# An antibody Fv against a PH domain-containing protein

The target was a PH domain-containing protein from Microbacteriaceae, possibly a single domain of it.

Target sequence: MKNTDEINEWLSELKSERKSLVTKQMVLGNTGAMGALTWVLDTKADDEAVRLKINELEVKRNESMADEMAGVGYGAMIEALKWVLRPQ

Starting Fv, numbered sequentially along each chain: VH: QVQLVQSGAEVKKPGSSVKVSCRASGGTLDRAAVSWVRQAPGQGLEWMGGIILMYGTTHYAQKFQGRVTITADASTSTAYMELSSLRSEDTAVYYCARGFTGFFYEDNPDGWILVYWGQGTLVTVSS VL: AIRMTQSPSSVSASVGDRVTITCRASQSISSYLAWYQQKPGKAPKLLIYSASNLFSGVPSRFSGSGSGTDFTLTISSLQPEDFATYYCQQNKNFPLTFGPGTKVDIK

Predicted structure:
Amino acid sequence: MKNTDEINEWLSELKSERKSLVTKQMVLGNTGAMGALTWVLDTKADDEAVRLKINELEVKRNESMADEMAGVGYGAMIEALKWVLRPQ
Amino acid sequence: QVQLVQSGAEVKKPGSSVKVSCRASGGTLDRAAVSWVRQAPGQGLEWMGGIILMYGTTHYAQKFQGRVTITADASTSTAYMELSSLRSEDTAVYYCARGFTGFFYEDNPDGWILVYWGQGTLVTVSS
Amino acid sequence: AIRMTQSPSSVSASVGDRVTITCRASQSISSYLAWYQQKPGKAPKLLIYSASNLFSGVPSRFSGSGSGTDFTLTISSLQPEDFATYYCQQNKNFPLTFGPGTKVDIK
Repeated sequence: MKNTDEINEWLSELKSERKSLVTKQMVLGNTGAMGALTWVLDTKADDEAVRLKINELEVKRNESMADEMAGVGYGAMIEALKWVLRPQ
Repeated sequence: QVQLVQSGAEVKKPGSSVKVSCRASGGTLDRAAVSWVRQAPGQGLEWMGGIILMYGTTHYAQKFQGRVTITADASTSTAYMELSSLRSEDTAVYYCARGFTGFFYEDNPDGWILVYWGQGTLVTVSS
Repeated sequence: AIRMTQSPSSVSASVGDRVTITCRASQSISSYLAWYQQKPGKAPKLLIYSASNLFSGVPSRFSGSGSGTDFTLTISSLQPEDFATYYCQQNKNFPLTFGPGTKVDIK
């Protein structure tokens, strides 16, 4: 798993880029990634917790296929959590 | 603020290979897409290919397929472009560029906007 | 591959002029178009993404419009620092193709 310093580094970059993003799709992508990373830090999630969250979010994304914007948000959260699971 | 620093200028003979590096600071490459773009003297910009580092997914322009290899090393925040079988028409400035962070899933088009650019690397191919 | 064309190939203009550059794609790219500015000896820099969105720190005299196949970059009042070459690029489909560029020179 990525460590707290690596996660905070990406959060800082996401916050910095946020002001450059104006489309709803890009804002949802940015805030979805930040939300997922913040959840990891706040709950001190381990590998298993992160894997379970990904599965939950994939189910939610599949259930919301008619809502394209919800799909963008879930997709961004899932990809951020997959990044967290990668080795340091 | 992400900065991309490329390796120095190179002079190569026809038939050889060149490998250009692109190192990120103030951010990383494993959370974005990285492209390689070249510009021959007095000419326009030409996209060569790119990589989504996190998944190792590569895309190449057909013109360069078989001669270009794009790789990356997440531990050093460095991307590489290797061009083989060099010819005089490969003389150009080679740029790396990175997209917005976090837009690398499902080959999202928003991730391939070229937001941050390296300084360029001149490669001269001459006999 | 999606072919990108630009018009004009060059323009001579004076400070204060309105400059309009067009970009055309050989097939629909929705709004997946970016505009870049390049000065001699320098790397390109992003001006506009997604056809009409001004990148952070880019002066408001730059604007972009269009969708589908026809796109426009407008400089409402040309400044001395705007003499450069301008490129459009589509990012909808691989390979990510650039237009041939438009050189804006002092008249």

All structures and effects described here were computed, and none was confirmed by experiment.

## Aromatic residues across both chains

The first variant combined proline in place of heavy-chain Phe103, phenylalanine in place of heavy-chain Tyr105, and lysine in place of light-chain Tyr49. In CDR-H3, Phe103 had rested on target Leu21 and Met26, and Tyr105 on target Gly75, Ala76 and Glu79. Framework Tyr49 had touched target Met26 and hydrogen-bonded to the backbone of Ser20 and Val22. The combination was predicted to diminish binding sharply. No reliable complex emerged. Stripping two rings from around Met26 may have contributed, but the three effects could not be separated.

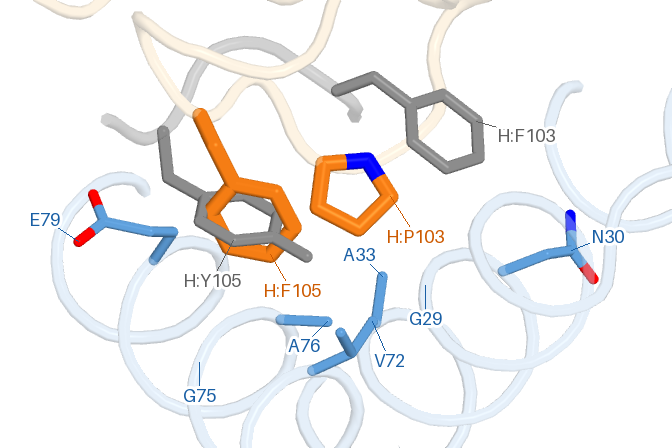
Heavy-chain Phe103 to proline and Tyr105 to phenylalanine near target Gly29, Ala76 and Glu79, with old side chains gray, new ones orange and target residues blue. Each close-up shows one of several predicted models, with close polar atoms joined by dashes; the text goes by what most predictions agree on, which may be fewer bonds.

Phenylalanine in place of heavy-chain Tyr55 removed a CDR-H2 hydroxyl that had hydrogen-bonded to target Glu79. This was predicted to be strongly deleterious, and the Fv's position became uncertain. Since the ring remained, the bond to the carboxylate was probably what mattered.

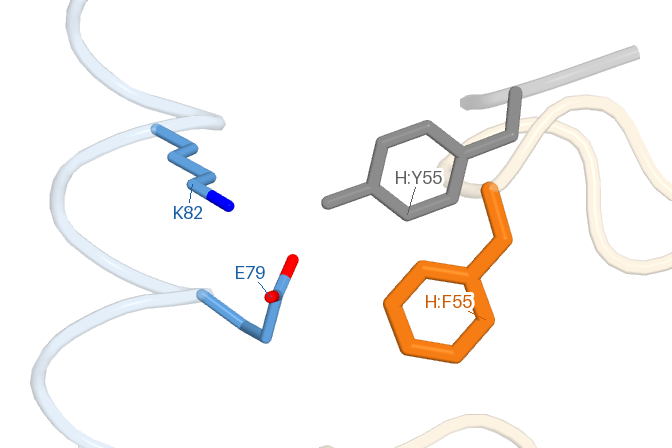
Heavy-chain Tyr55 to phenylalanine, beside target Glu79 and Lys82.

Next came tyrosine in place of heavy-chain Asp107, phenylalanine in place of heavy-chain Leu114, and leucine in place of light-chain Phe55. The two CDR-H3 residues had made no consistent target contact, while Phe55, in CDR-L2, had leaned on target Ser20. The set was predicted to be damaging. It gave no dependable binding geometry, and no single mutation could be blamed.

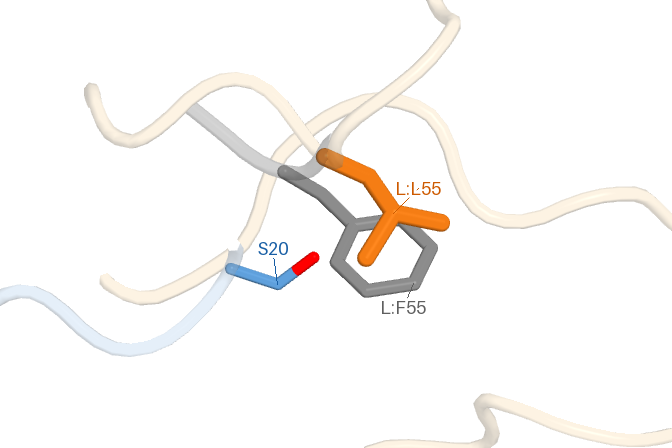
Light-chain Phe55 to leucine, beside target Ser20.

## The CDR-H3 loop

Heavy-chain Thr101 had hydrogen-bonded to target Trp10 and, through a backbone interaction, to Glu17, while fitting against Glu13, Leu14 and Glu17. Asparagine in its place was predicted to diminish binding greatly. The complex was no longer well defined, perhaps because an amide was too long for a site that accommodated a short hydroxyl side chain.

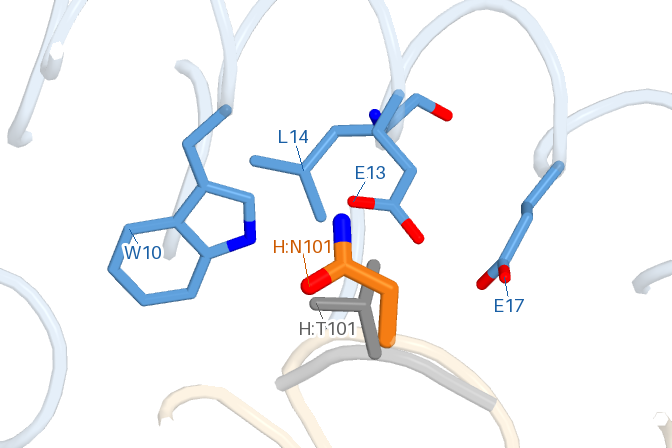
Heavy-chain Thr101 to asparagine, among target Trp10, Glu13, Leu14 and Glu17.

Lysine in place of heavy-chain Phe100 altered a residue that had lain across target Glu17, Ser20, Leu21 and Met26. The mutation was predicted to be highly damaging and left no credible docking arrangement. Despite the nearby glutamate, a flexible, charged chain was probably a poor substitute for a ring covering leucine and methionine.

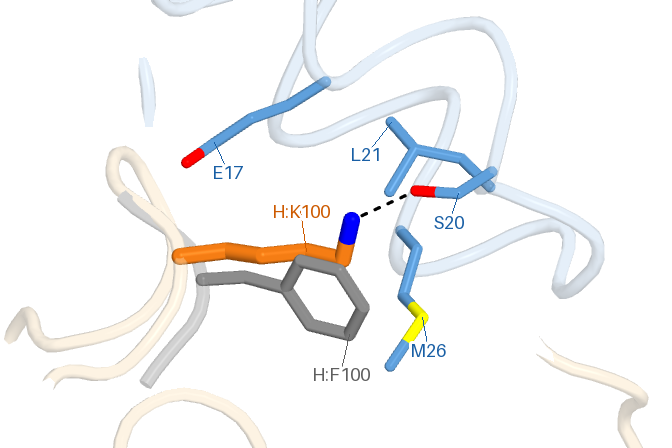
Heavy-chain Phe100 to lysine, facing target Glu17, Ser20, Leu21 and Met26.

Heavy-chain Gly102 had only grazed target Trp10. Aspartate in its place was predicted to be severely deleterious. With the placement now unreliable, the cause remained open: the side chain may have crowded the interface, repelled target Glu17, or prevented a turn that required glycine.

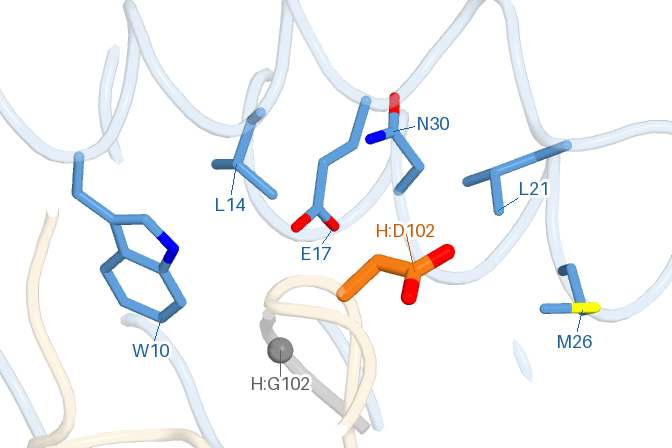
Heavy-chain Gly102 to aspartate, overlaid on the earlier pose near target Trp10, Leu14 and Glu17.

Asparagine in place of heavy-chain Asp110 neutralized a residue that had touched target Met26. This was predicted to diminish binding. Asn110 made no persistent contact, and heavy-chain Phe103, Phe104 and Tyr105 lost their packing against target Leu21, Trp10 and Glu79, respectively. Such scattered losses suggested that the aspartate helped maintain the loop's shape. The starting design remained the current lead.

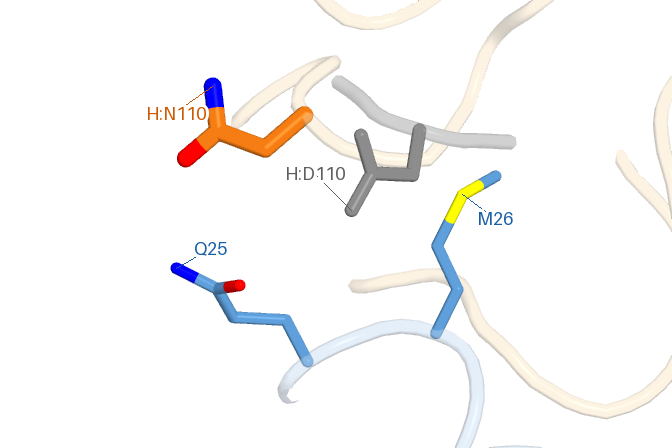
Heavy-chain Asp110 to asparagine, near target Gln25 and Met26.

## CDR-H1, CDR-L2 and the loop between them

Another variant placed alanine at heavy-chain Thr28, serine at heavy-chain Thr101, and glutamine at light-chain Ser56. Thr28, in CDR-H1, had brushed target Glu9 and Glu13; Thr101 had bonded to target Trp10 and Glu17; and Ser56, in CDR-L2, had touched target Ser20. Together these mutations were predicted to boost binding, and all three entered the current lead.

Ser101 kept both hydrogen bonds and added another to target Glu17, while its packing shifted to Trp10. Gln56 reached target Lys19, Ala28 had no stable contact, and heavy-chain Tyr116 stopped packing against target Glu17. The extra hydrogen bond or glutamine's longer reach could have helped, but neither was examined alone.

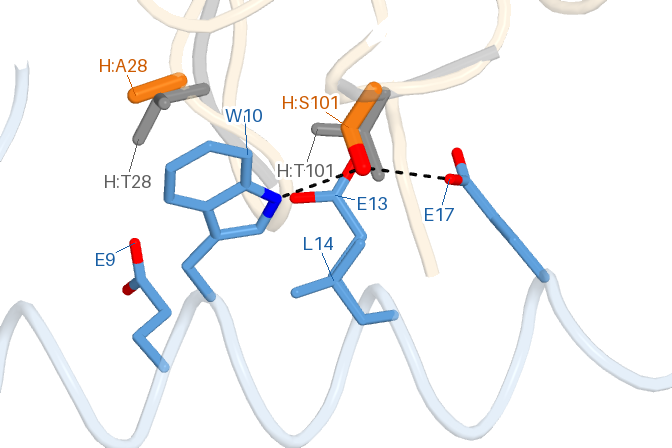
Heavy-chain Thr101 to serine and Thr28 to alanine, with target Glu9, Trp10, Glu13 and Glu17.

Heavy-chain Asp30, in CDR-H1, had formed a salt bridge with target Lys2 and had both touched and hydrogen-bonded to Trp83. Tryptophan in its place was predicted to be very damaging. The indole settled against target Arg86, and heavy-chain Tyr116 regained its packing on target Glu17. These contacts apparently could not compensate for the two lost polar interactions.

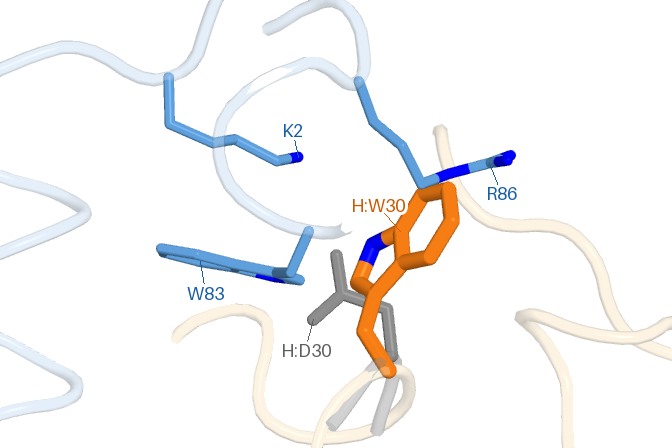
Heavy-chain Asp30 to tryptophan, near target Lys2, Trp83 and Arg86.

Asparagine in place of heavy-chain Arg31 changed the neighbouring residue, which had formed salt bridges with target Glu9 and Glu13 and lain against Trp10 and Trp83. Binding was predicted to diminish steeply, and no trustworthy complex formed. A short, neutral amide presumably lacked the reach and charge to engage both glutamates.

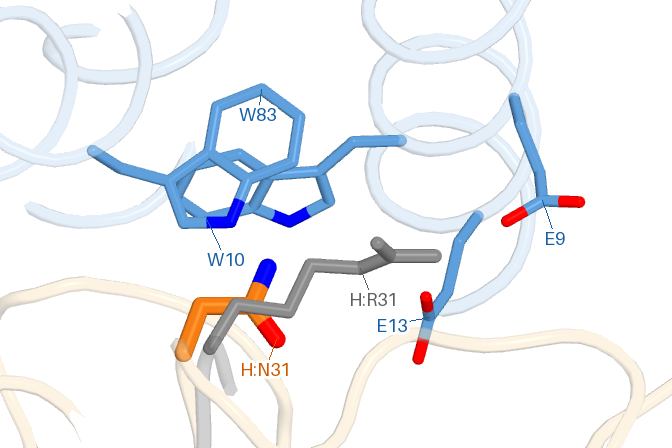
Heavy-chain Arg31 to asparagine, overlaid on the earlier pose with target Glu9, Trp10, Glu13 and Trp83.

Leucine in place of light-chain Phe55, which had rested on target Ser20, was then tried alone. It was predicted to be beneficial and was carried forward. Leu55 preserved that contact, and light-chain Gln56 gained a backbone hydrogen bond with target Ser20. The smaller side chain may have let CDR-L2 sit more snugly. The earlier setback involving this leucine thus probably arose from the accompanying heavy-chain mutations, although the background had also changed.

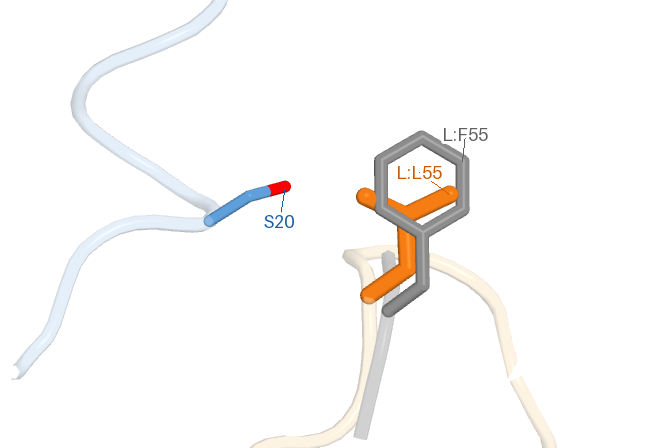
Light-chain Phe55 to leucine, next to target Ser20.

Heavy-chain Gly26, in CDR-H1, had made only glancing contact with target Glu13. Alanine in its place was predicted to be advantageous and joined the current lead. Ala26 had no lasting target contact, and heavy-chain Phe104 lost its packing on target Trp10, so the contacts did not explain the gain. Reduced loop flexibility was one possibility.

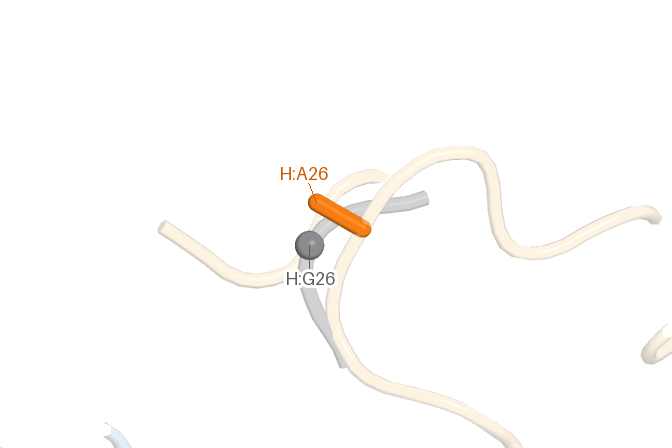
Heavy-chain Gly26 to alanine, with no target residue close enough to be drawn.

## Around target Trp10 and Ser20

Arginine in place of heavy-chain Ser101 put a positive charge where serine had hydrogen-bonded to target Trp10 and Glu17. It was predicted to be strongly deleterious. The Fv could not be positioned with confidence. As with asparagine here, size probably mattered, outweighing any attraction to the nearby glutamates.

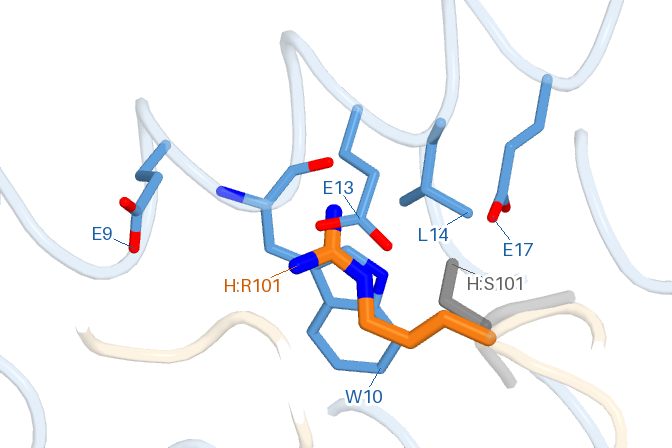
Heavy-chain Ser101 to arginine, overlaid on the earlier pose near target Trp10, Glu13, Leu14 and Glu17.

Phenylalanine in place of heavy-chain Arg31 brought a ring to the position that had paired with target Glu9 and Glu13 and touched Trp10. This was predicted to diminish binding drastically, leaving the geometry unresolved. Both a polar and an aromatic replacement had now fared badly, pointing to a need for the salt bridges.

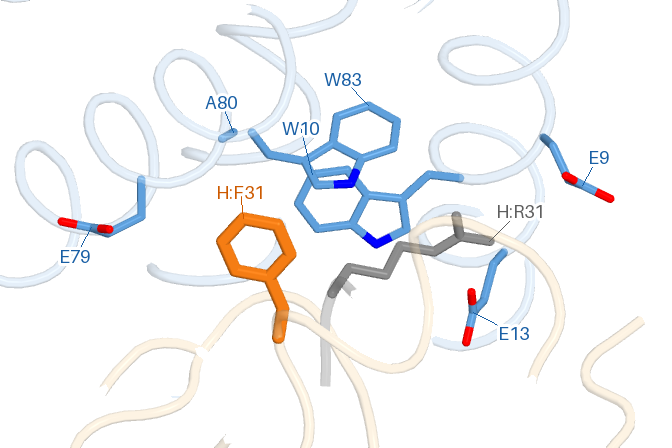
Heavy-chain Arg31 to phenylalanine, near target Glu9, Trp10, Glu13 and Trp83.

Phenylalanine in place of light-chain Leu55 restored the original residue at the contact with target Ser20. The reversion was predicted to be deleterious. The ring still touched Ser20, while heavy-chain Phe104 regained target Trp10 and heavy-chain Phe103 lost target Leu21. Leucine was therefore preferred in two backgrounds, possibly through a subtle effect on how the Fv was seated.

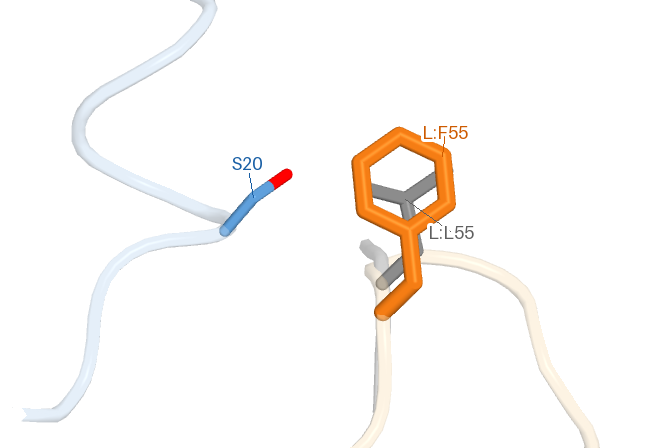
Light-chain Leu55 to phenylalanine, beside target Ser20.

A further variant combined asparagine in place of heavy-chain Ser101 with lysines in place of heavy-chain Tyr105 and Tyr116. Ser101 had bonded to target Trp10 and Glu17, Tyr105 had rested on target Glu79, and Tyr116 had hydrogen-bonded to target Glu17. The trio was predicted to be severely damaging and yielded no convincing complex. Asparagine at 101 had already been costly alone, so the lysines could not be judged separately.

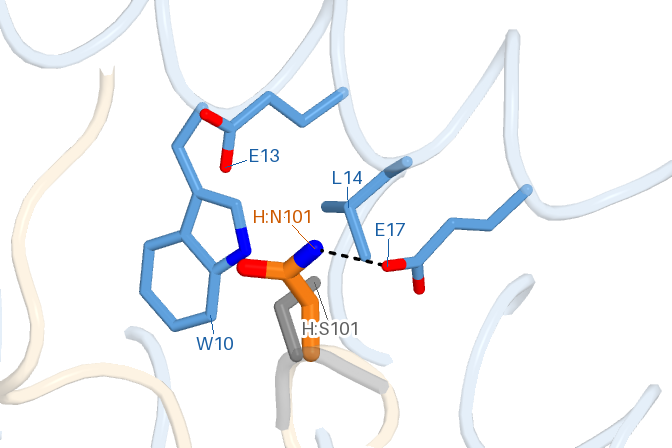
Heavy-chain Ser101 to asparagine, among target Trp10, Glu13, Leu14 and Glu17.

## The assembled interface

The best design carried heavy-chain Ala26, Ala28 and Ser101 with light-chain Leu55 and Gln56. Its interface was modelled with confidence, and it was predicted to bind far better than the starting Fv.

Final sequence: VH: QVQLVQSGAEVKKPGSSVKVSCRASAGALDRAAVSWVRQAPGQGLEWMGGIILMYGTTHYAQKFQGRVTITADASTSTAYMELSSLRSEDTAVYYCARGFSGFFYEDNPDGWILVYWGQGTLVTVSS VL: AIRMTQSPSSVSASVGDRVTITCRASQSISSYLAWYQQKPGKAPKLLIYSASNLLQGVPSRFSGSGSGTDFTLTISSLQPEDFATYYCQQNKNFPLTFGPGTKVDIK

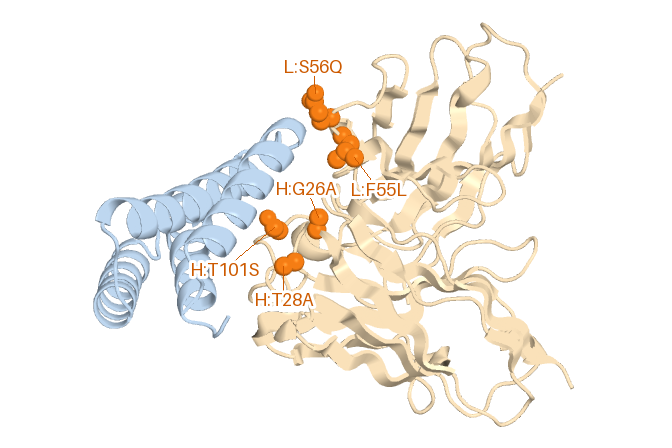
The final complex, with the target pale blue, the Fv pale orange and side chains that differ from the start as orange spheres.

The predictions favored precise polar partners for the target's charged residues: heavy-chain Arg31 for Glu9 and Glu13, heavy-chain Asp30 for Lys2, and the hydroxyl of heavy-chain Tyr55 for Glu79. Heavy-chain Arg98, paired with target Glu13 and Glu17, and Met54, against target Lys82, Trp83 and Arg86, persisted but were never varied.

Beside target Trp10 and Glu17, they favored a small hydroxyl side chain at heavy-chain 101, followed by glycine. The target's Leu21 and Met26 patch suited aromatic cover, with the clearest evidence for heavy-chain Phe100, and aspartate was preferred at heavy-chain 110. Near target Lys19 and Ser20, the favored arrangement was light-chain Leu55 with Gln56, though the glutamine's own contribution was not isolated. Alanine was preferred to glycine at heavy-chain 26.

The changes to avoid, according to the predictions, were enlarging heavy-chain 101 or 102, giving up the CDR-H1 salt bridges or the heavy-chain Tyr55 hydroxyl, and introducing a positive charge simply because a target glutamate lay nearby.